The starting design is a nanobody (VHH) set against a bacterial rhodanese-related sulfurtransferase, where it lies across a face of β-strands and the adjoining loop.

Target sequence: MELNTLAWLQTWYSSRCDGTWEHSHGVKIDALDNSGWLVTVDVDDSLHSRTLSEERDDQDWINCKVVDNQFVGAGGPGNLVEVLSIFRSWLTES

Starting nanobody: EVQLVESGGGLVQPGGSLRLSCAASGGTFRRRTIGWFRQAPGKEREFVAAILVAVGLTAYADSVKGRFTISADNSKNTAYLQMNSLKPEDTAVYYCAKKSGGIWADWGQGTLVTVSS

The two are predicted to dock like this:
Amino acid sequence: MELNTLAWLQTWYSSRCDGTWEHSHGVKIDALDNSGWLVTVDVDDSLHSRTLSEERDDQDWINCKVVDNQFVGAGGPGNLVEVLSIFRSWLTES
Amino acid sequence: EVQLVESGGGLVQPGGSLRLSCAASGGTFRRRTIGWFRQAPGKEREFVAAILVAVGLTAYADSVKGRFTISADNSKNTAYLQMNSLKPEDTAVYYCAKKSGGIWADWGQGTLVTVSS
């Protein structure tokens, strides 16, 4: 059975932990001050700069990018899983 | 509580440029949506531009698109409004504010921009 996105994220983070990497790399999931989610993941230079933005309505939107060795994704209140799935997709497809 | 302080206003000739600053204190800057508004004498306050700081998602009033650019520097907790190709009709007091729960609040005291020869 394919791992759901949260279980995948946990497994990915665990696989990166080697006693050194995790002291300078983190994962944050925050709520935005104006409704929505903000996901920040420290990544190595293995991810190329890219962006994805989709605005379907005021409560259903995503904006994701890789910049300065970080994935930064934001979305509406119901878009957390979608943002995490985009991170998973970008990390596993590159 | 968030406090916002505007600066950078002044007198400029038509066609000139100014950069306004909105310095923020308190709270976490990167989660914020910061906006600029302006109010000319005898008129209602009108929206100019906004930015969601963490991702740089922007919105502009039609009257300023292509001339004004909003940006943010998370390391300085400051949002900027670069105003190019200024016109006399851009003359106003410019205010910054933070959006929370659909409401613009935490207004600064404003900075005056005068575009006149």

Numbering runs sequentially along each chain rather than following an antibody scheme. All structures and changes in binding are computed, not measured in the lab.

In CDR1, Arg30 hydrogen-bonds to target Thr40 and lies near the like-charged target Lys28. Binder Arg31 rests on target Asp30 and forms a salt bridge and a backbone hydrogen bond with target Asp33. In CDR2, Leu52, Ala54 and Val55 cover a largely nonpolar patch that includes target Leu32, Leu38, Trp61 and Val72. In CDR3, Lys98 pairs with target Asp33, while Lys99, Gly101 and Gly102 meet target Asn34. Each candidate is built on and compared with the parent, the best design so far.

With G56D, the predicted affinity for the target falls. In the parent, this CDR2 glycine only grazes target Lys65. An aspartate could in principle pair with that lysine, but the candidate has no reliable pose, so the cause of the loss is unclear.

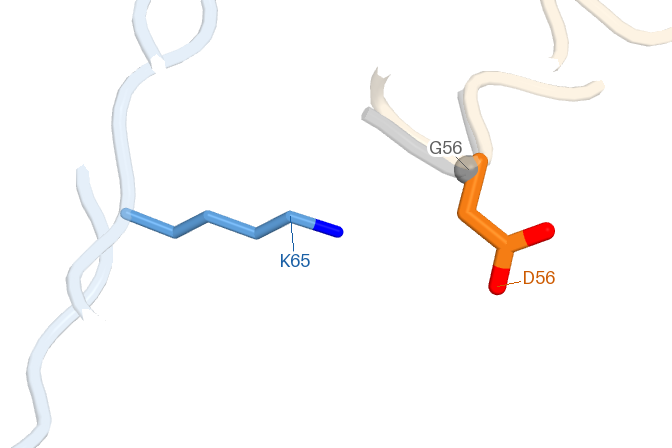
G56D beside target Lys65, with the old side chain in gray, the new one in orange and target residues in blue. Each close-up shows one of several predicted models, with close polar atoms joined by dashes; only those that persist from model to model count as bonds in the text.

Applied together in CDR1, R31I and R32Y are predicted to be about neutral for binding. Ile31 gives up the arginine's salt bridge to target Asp33 but keeps the backbone hydrogen bond and lies against target Leu32 and Asp33. Tyr32 rests on that aspartate, which Arg32 hardly reached, and binder Ser100 gains a hydrogen bond to it. These gains may offset the lost charge pair. The parent stays.

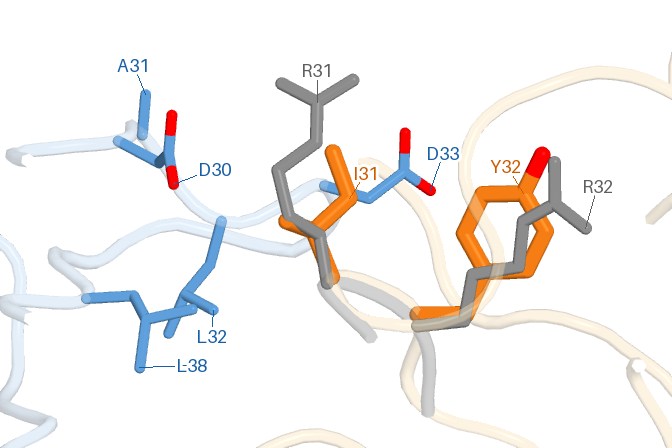
R31I and R32Y with target Asp30, Leu32, Asp33 and Leu38.

Once L57M and G102R are made, the binder is expected to grip far more loosely, and it no longer docks convincingly. In the parent, Leu57 skims target Glu55, Trp61 and Asn63, while the Gly102 backbone hydrogen-bonds to target Asn34. An arginine might crowd that close approach by CDR3, but the two mutations cannot be judged separately.

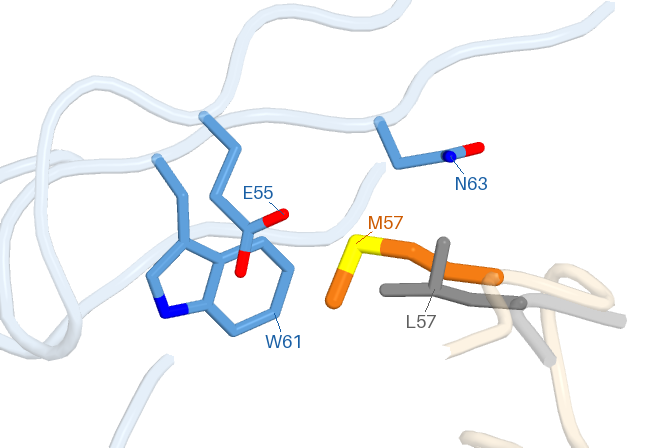
L57M near target Glu55, Trp61 and Asn63.

The R31S change badly hurts predicted binding and leaves no dependable pose. Serine is too short to replace the arginine's contact with target Asp30 or its salt bridge to Asp33. Since isoleucine is tolerated here, at least alongside Tyr32, the lost bulk may matter as much as the lost charge.

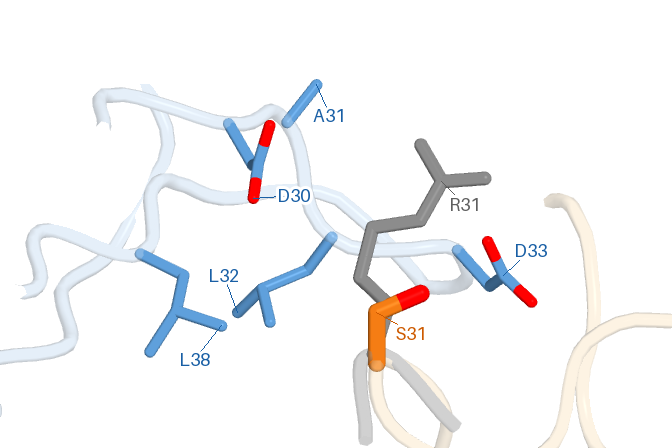
R31S laid onto the parent's pose, with target Asp30, Leu32, Asp33 and Leu38.

The variant carrying R32F and L57R is predicted to bind more tightly and becomes the parent. Phe32 settles against target Asp33, much as tyrosine did. Arg57 turns the leucine's glancing contacts into a salt bridge with target Glu55 and packing on Trp61, a natural fit for a long, positive side chain. Binder Arg31 loses its contact with target Asp30. Either mutation, or both, could account for the gain.

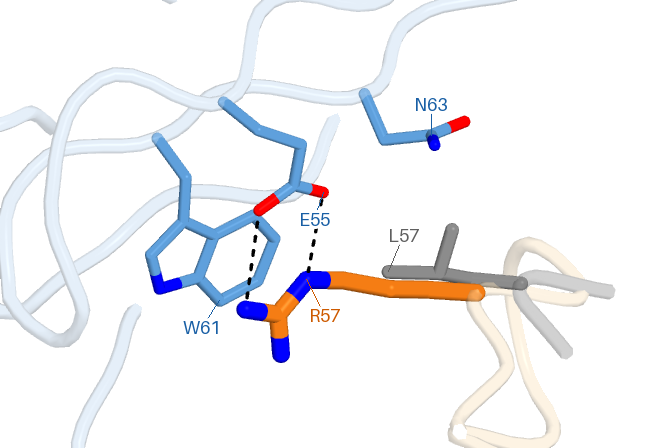
L57R with target Glu55, Trp61 and Asn63.

Modelling indicates that A54N greatly weakens the interface. In the parent, the methyl group of this CDR2 alanine sits against target Leu38. Asparagine is larger and polar, and probably fits poorly on that nonpolar surface, though there is no trustworthy pose to confirm it.

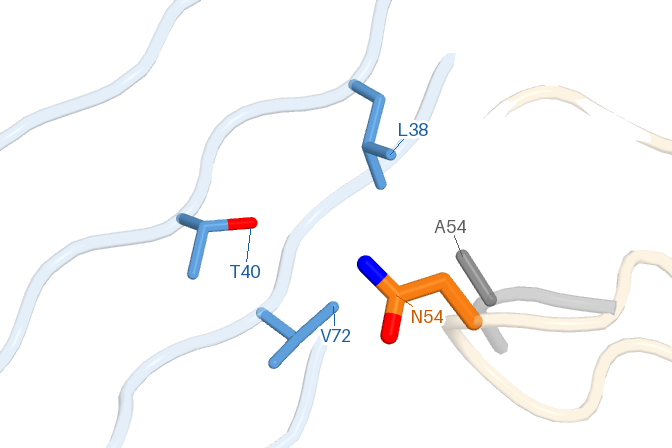
A54N among target Leu38, Thr40 and Val72.

With L52I and V55L, predicted affinity drops sharply and the placement of the binder becomes uncertain. The parent's Leu52 lies against target Leu32 and Trp61, and its Val55 against target Asn63, Val72 and Ala74. Both mutations preserve hydrophobicity while changing the branching, which suggests that at least one of these sites is selective for shape.

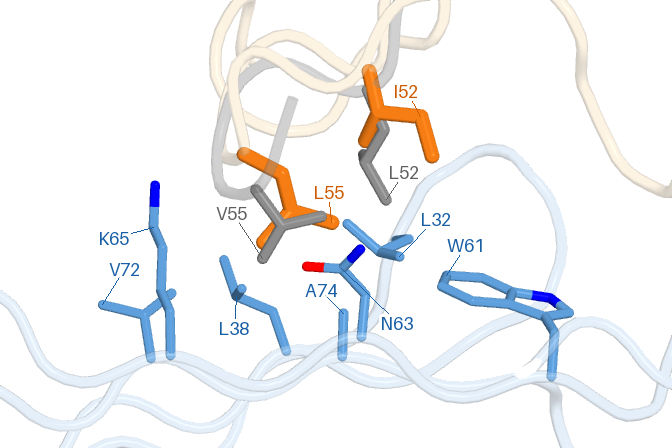
L52I and V55L with target Leu32, Trp61, Asn63, Val72 and Ala74.

The combination of F32A and L52P is predicted to be highly detrimental, with no credible pose. Alanine removes the ring that rests on target Asp33. Proline takes away the leucine's reach toward target Leu32 and Trp61 and may also distort CDR2. The damage cannot be assigned to either alone.

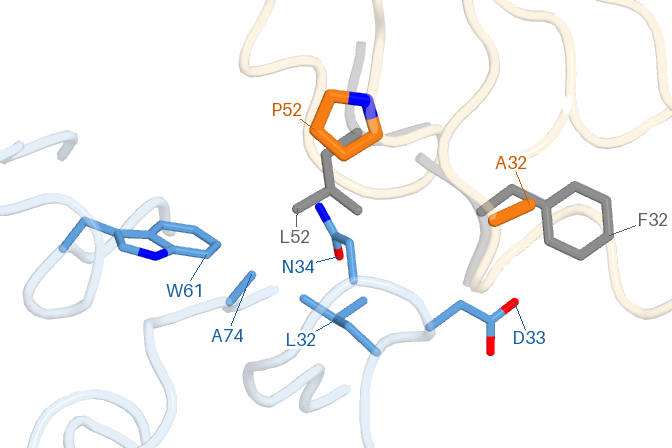
F32A and L52P near target Leu32, Asp33, Asn34 and Trp61.

Once R57I is made, the modelled grip is looser than the parent's. Isoleucine makes contact with target Asn63, but the salt bridge to target Glu55 and the packing on Trp61 are gone. This single mutation suggests that the arginine's charge and reach are useful in their own right.

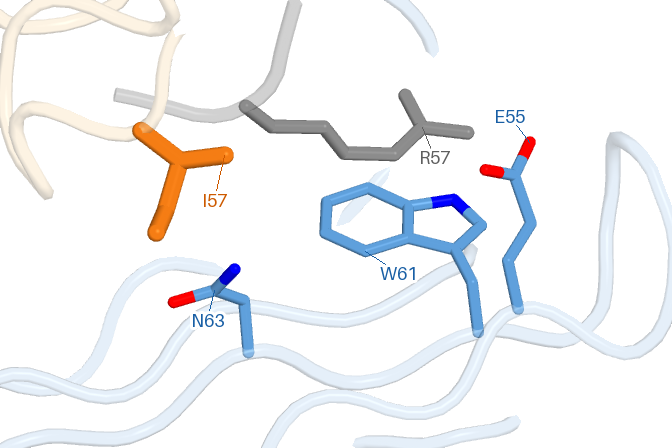
R57I with target Glu55, Trp61 and Asn63.

The V55D change severely hurts predicted binding, and the candidate finds no well-defined pose. Valine nestles among target Asn63, Val72 and Ala74. Burying a carboxylate in that mostly nonpolar spot would cost it its surrounding water, probably more than nearby target Lys65 could repay.

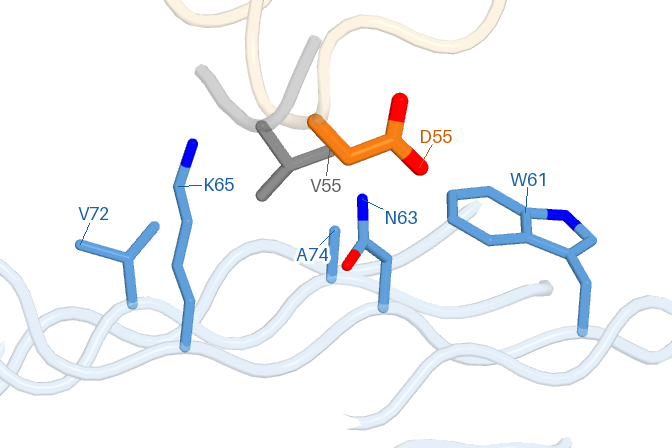
V55D among target Asn63, Lys65, Val72 and Ala74.

Built on the current parent, the G56D variant is predicted to bind more tightly, and it is carried forward. Gly56 has no consistent target contact here, and Asp56 only brushes target Asn63 and Lys65, so direct contacts explain little. The same mutation lost ground in the starting design, before Phe32 and Arg57 were present. Perhaps the neighboring arginine balances its charge or steadies the loop, letting a loose attraction to target Lys65 count.

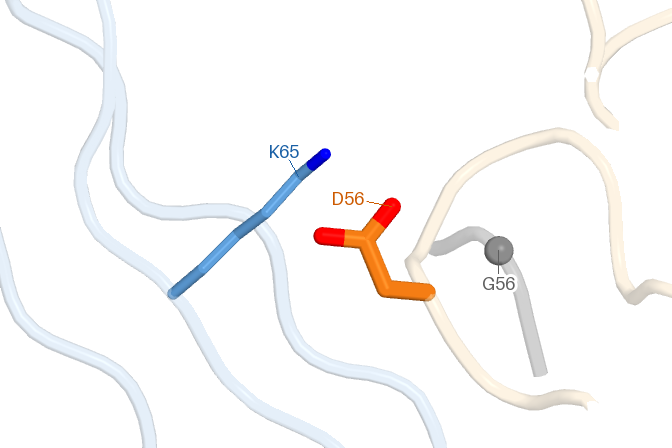
G56D beside target Lys65.

By the calculation, T33I weakens the interface drastically and leaves the docking unresolved. Thr33, in CDR1, has only marginal contact with target Asn34, too little to explain so large a loss. The extra bulk or missing hydroxyl may disturb how the binder's own loops sit.

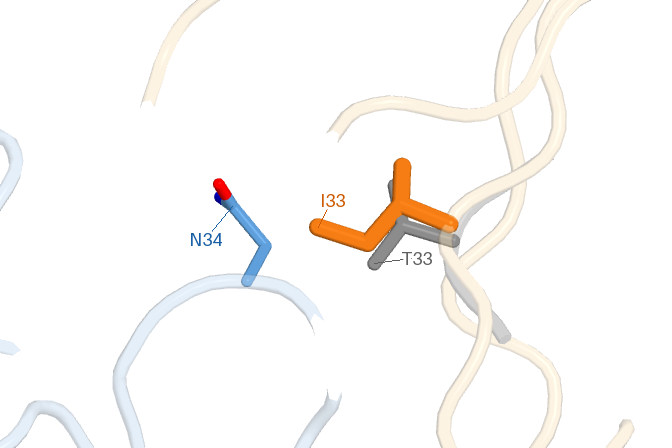
T33I near target Asn34.

With R30M, predicted affinity rises, and this candidate becomes the parent. The arginine's hydrogen bond to target Thr40 disappears, and methionine lightly touches target Leu32 and Leu38. Such slight contacts hardly explain the gain. A flexible, nonpolar side chain may suit the edge of the leucine patch better than a charged one, particularly with target Lys28 in the vicinity.

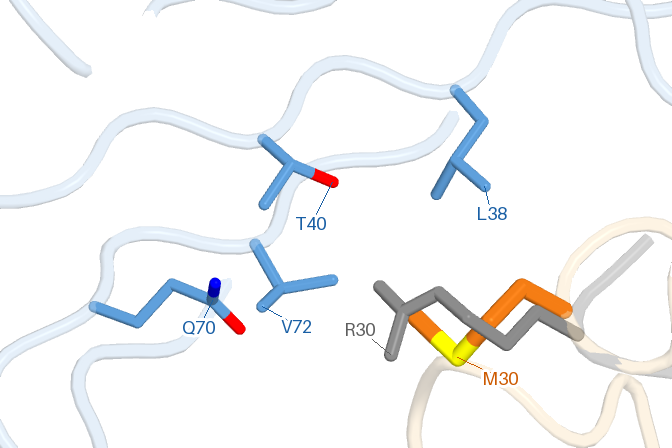
R30M with target Leu38, Thr40, Gln70 and Val72.

Applied to this parent, R57L is predicted to be detrimental. Arg57 by now lies along target Glu55, Trp61 and Asn63 and keeps its salt bridge to the glutamate, whereas leucine scarcely reaches even the asparagine. This reversion isolates one half of the earlier R32F and L57R pair and supports a contribution from the arginine.

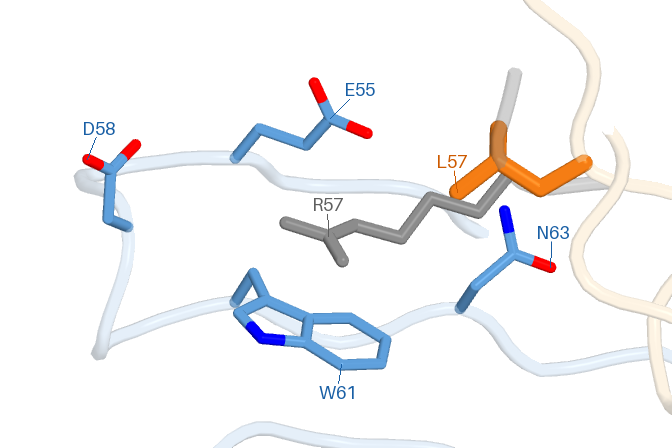
R57L with target Glu55, Asp58, Trp61 and Asn63.

Once M30S is made, the binder is expected to hold the target less firmly. Serine, like methionine, only skims target Leu32 and Leu38, so the contacts do not distinguish them. Both are uncharged, which suggests that methionine offers something beyond the removal of arginine's charge, perhaps its length and nonpolar surface.

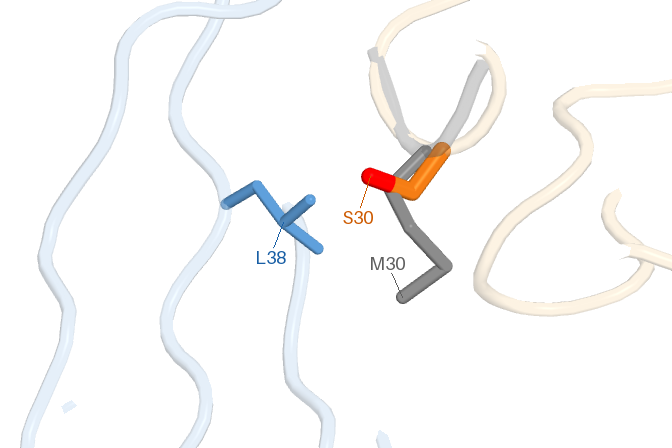
M30S beside target Leu38.

The D56R change hurts predicted binding by a wide margin. Where aspartate sits loosely by target Asn63 and Lys65, arginine brings a positive charge close to the lysine. Repulsion is the likely cause, and it shows how a position with little direct contact can still matter.

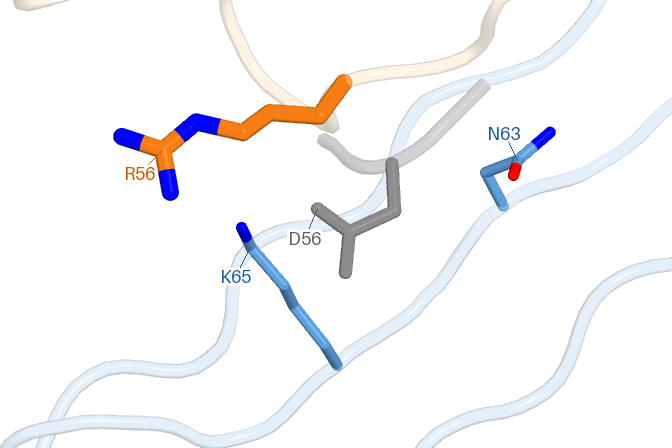
D56R near target Asn63 and Lys65.

The variant with R31Y and K98M is predicted to bind far less tightly and yields no firm pose. In this parent, Arg31 lies across target Asp30, Leu32 and Asp33, with its salt bridge now going to Asp30, while binder Lys98 pairs with target Asp33. The mutations strip both aspartates of their positive partners, a plausible cause, although neither is tested alone.

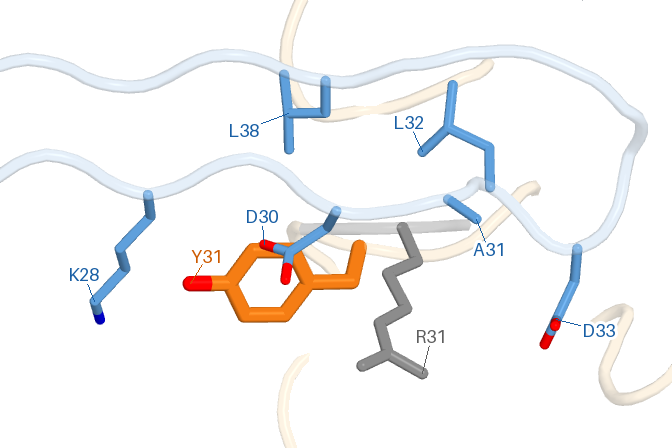
R31Y with target Lys28, Asp30, Leu32 and Asp33.

The model has M30S and D56G together weakening the interface greatly. Ser30 keeps only a faint touch on target Leu38, and Gly56 loses the aspartate's light contact with target Asn63 and Lys65. Binder Arg31 also loses its packing and salt bridge with target Asp30. The drop is larger than for M30S alone, consistent with Asp56 helping in this background.

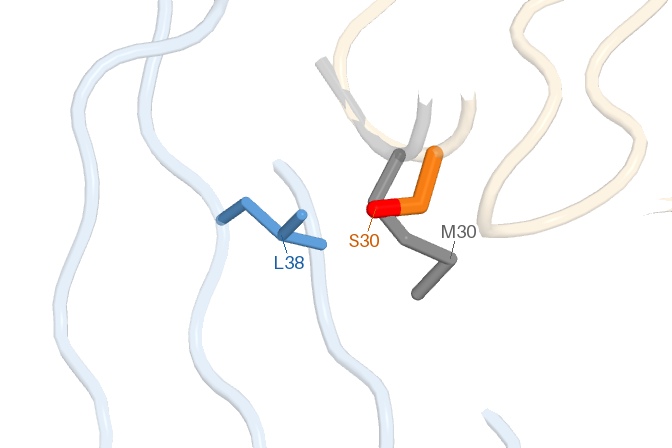
M30S next to target Leu38.

With V55H, the computed affinity falls steeply, and the binder shifts position. Histidine leaves the valine's site among target Asn63, Val72 and Ala74 to hydrogen-bond with target Glu55 and lean on Trp61. Binder Met30 and Ala54 gain contacts, but Leu52 comes away from target Leu32 and Trp61, and Arg31 loses its salt bridge to target Asp30. The ring probably cannot fit where valine does, and the new contacts seem a poor exchange.

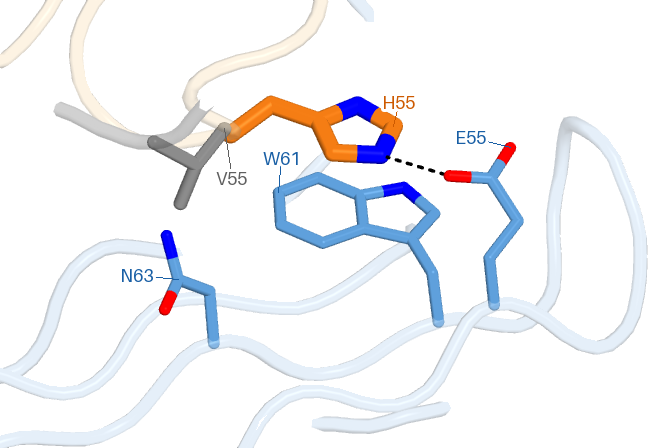
V55H with target Glu55, Trp61 and Asn63, the parent laid onto the new pose.

The best design overall carries R30M, R32F, G56D and L57R. It is predicted to bind far better than the starting design, with a confidently modelled interface.

Final nanobody: EVQLVESGGGLVQPGGSLRLSCAASGGTFMRFTIGWFRQAPGKEREFVAAILVAVDRTAYADSVKGRFTISADNSKNTAYLQMNSLKPEDTAVYYCAKKSGGIWADWGQGTLVTVSS

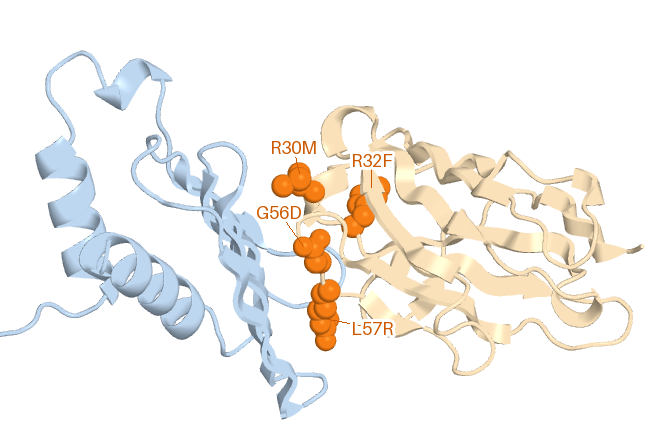
The whole final complex, with the target in pale blue, the binder in pale orange and side chains that differ from the start as orange spheres.

For this target, the predictions favor a closely fitted nonpolar center in CDR2: Leu52 on target Leu32 and Trp61, a small Ala54 on target Leu38, and Val55 among target Asn63, Val72 and Ala74. Every candidate that alters these positions fares far worse, even the conservative pair, although position 52 is never changed alone.

Around that center, they favor complementary charges, with binder Arg57 reaching target Glu55 and Trp61, binder Arg31 on target Asp30, and binder Lys98 on target Asp33. Aspartate at binder position 56, near target Lys65, is favored only in the background containing Phe32 and Arg57. Methionine is the preferred residue of those tried at binder position 30. An aromatic ring at 32 fits against target Asp33, though its separate benefit is unproven. CDR3 completes the interface, with Ser100 bonded to the backbone of target Asp33, and Lys99 and Gly102 against target Asn34.

The binder changes that the predictions argue against are larger or polar side chains at 54 and 55, positive charge at 56, leucine or isoleucine at 57, serine at 30 or 31, and isoleucine in place of Thr33.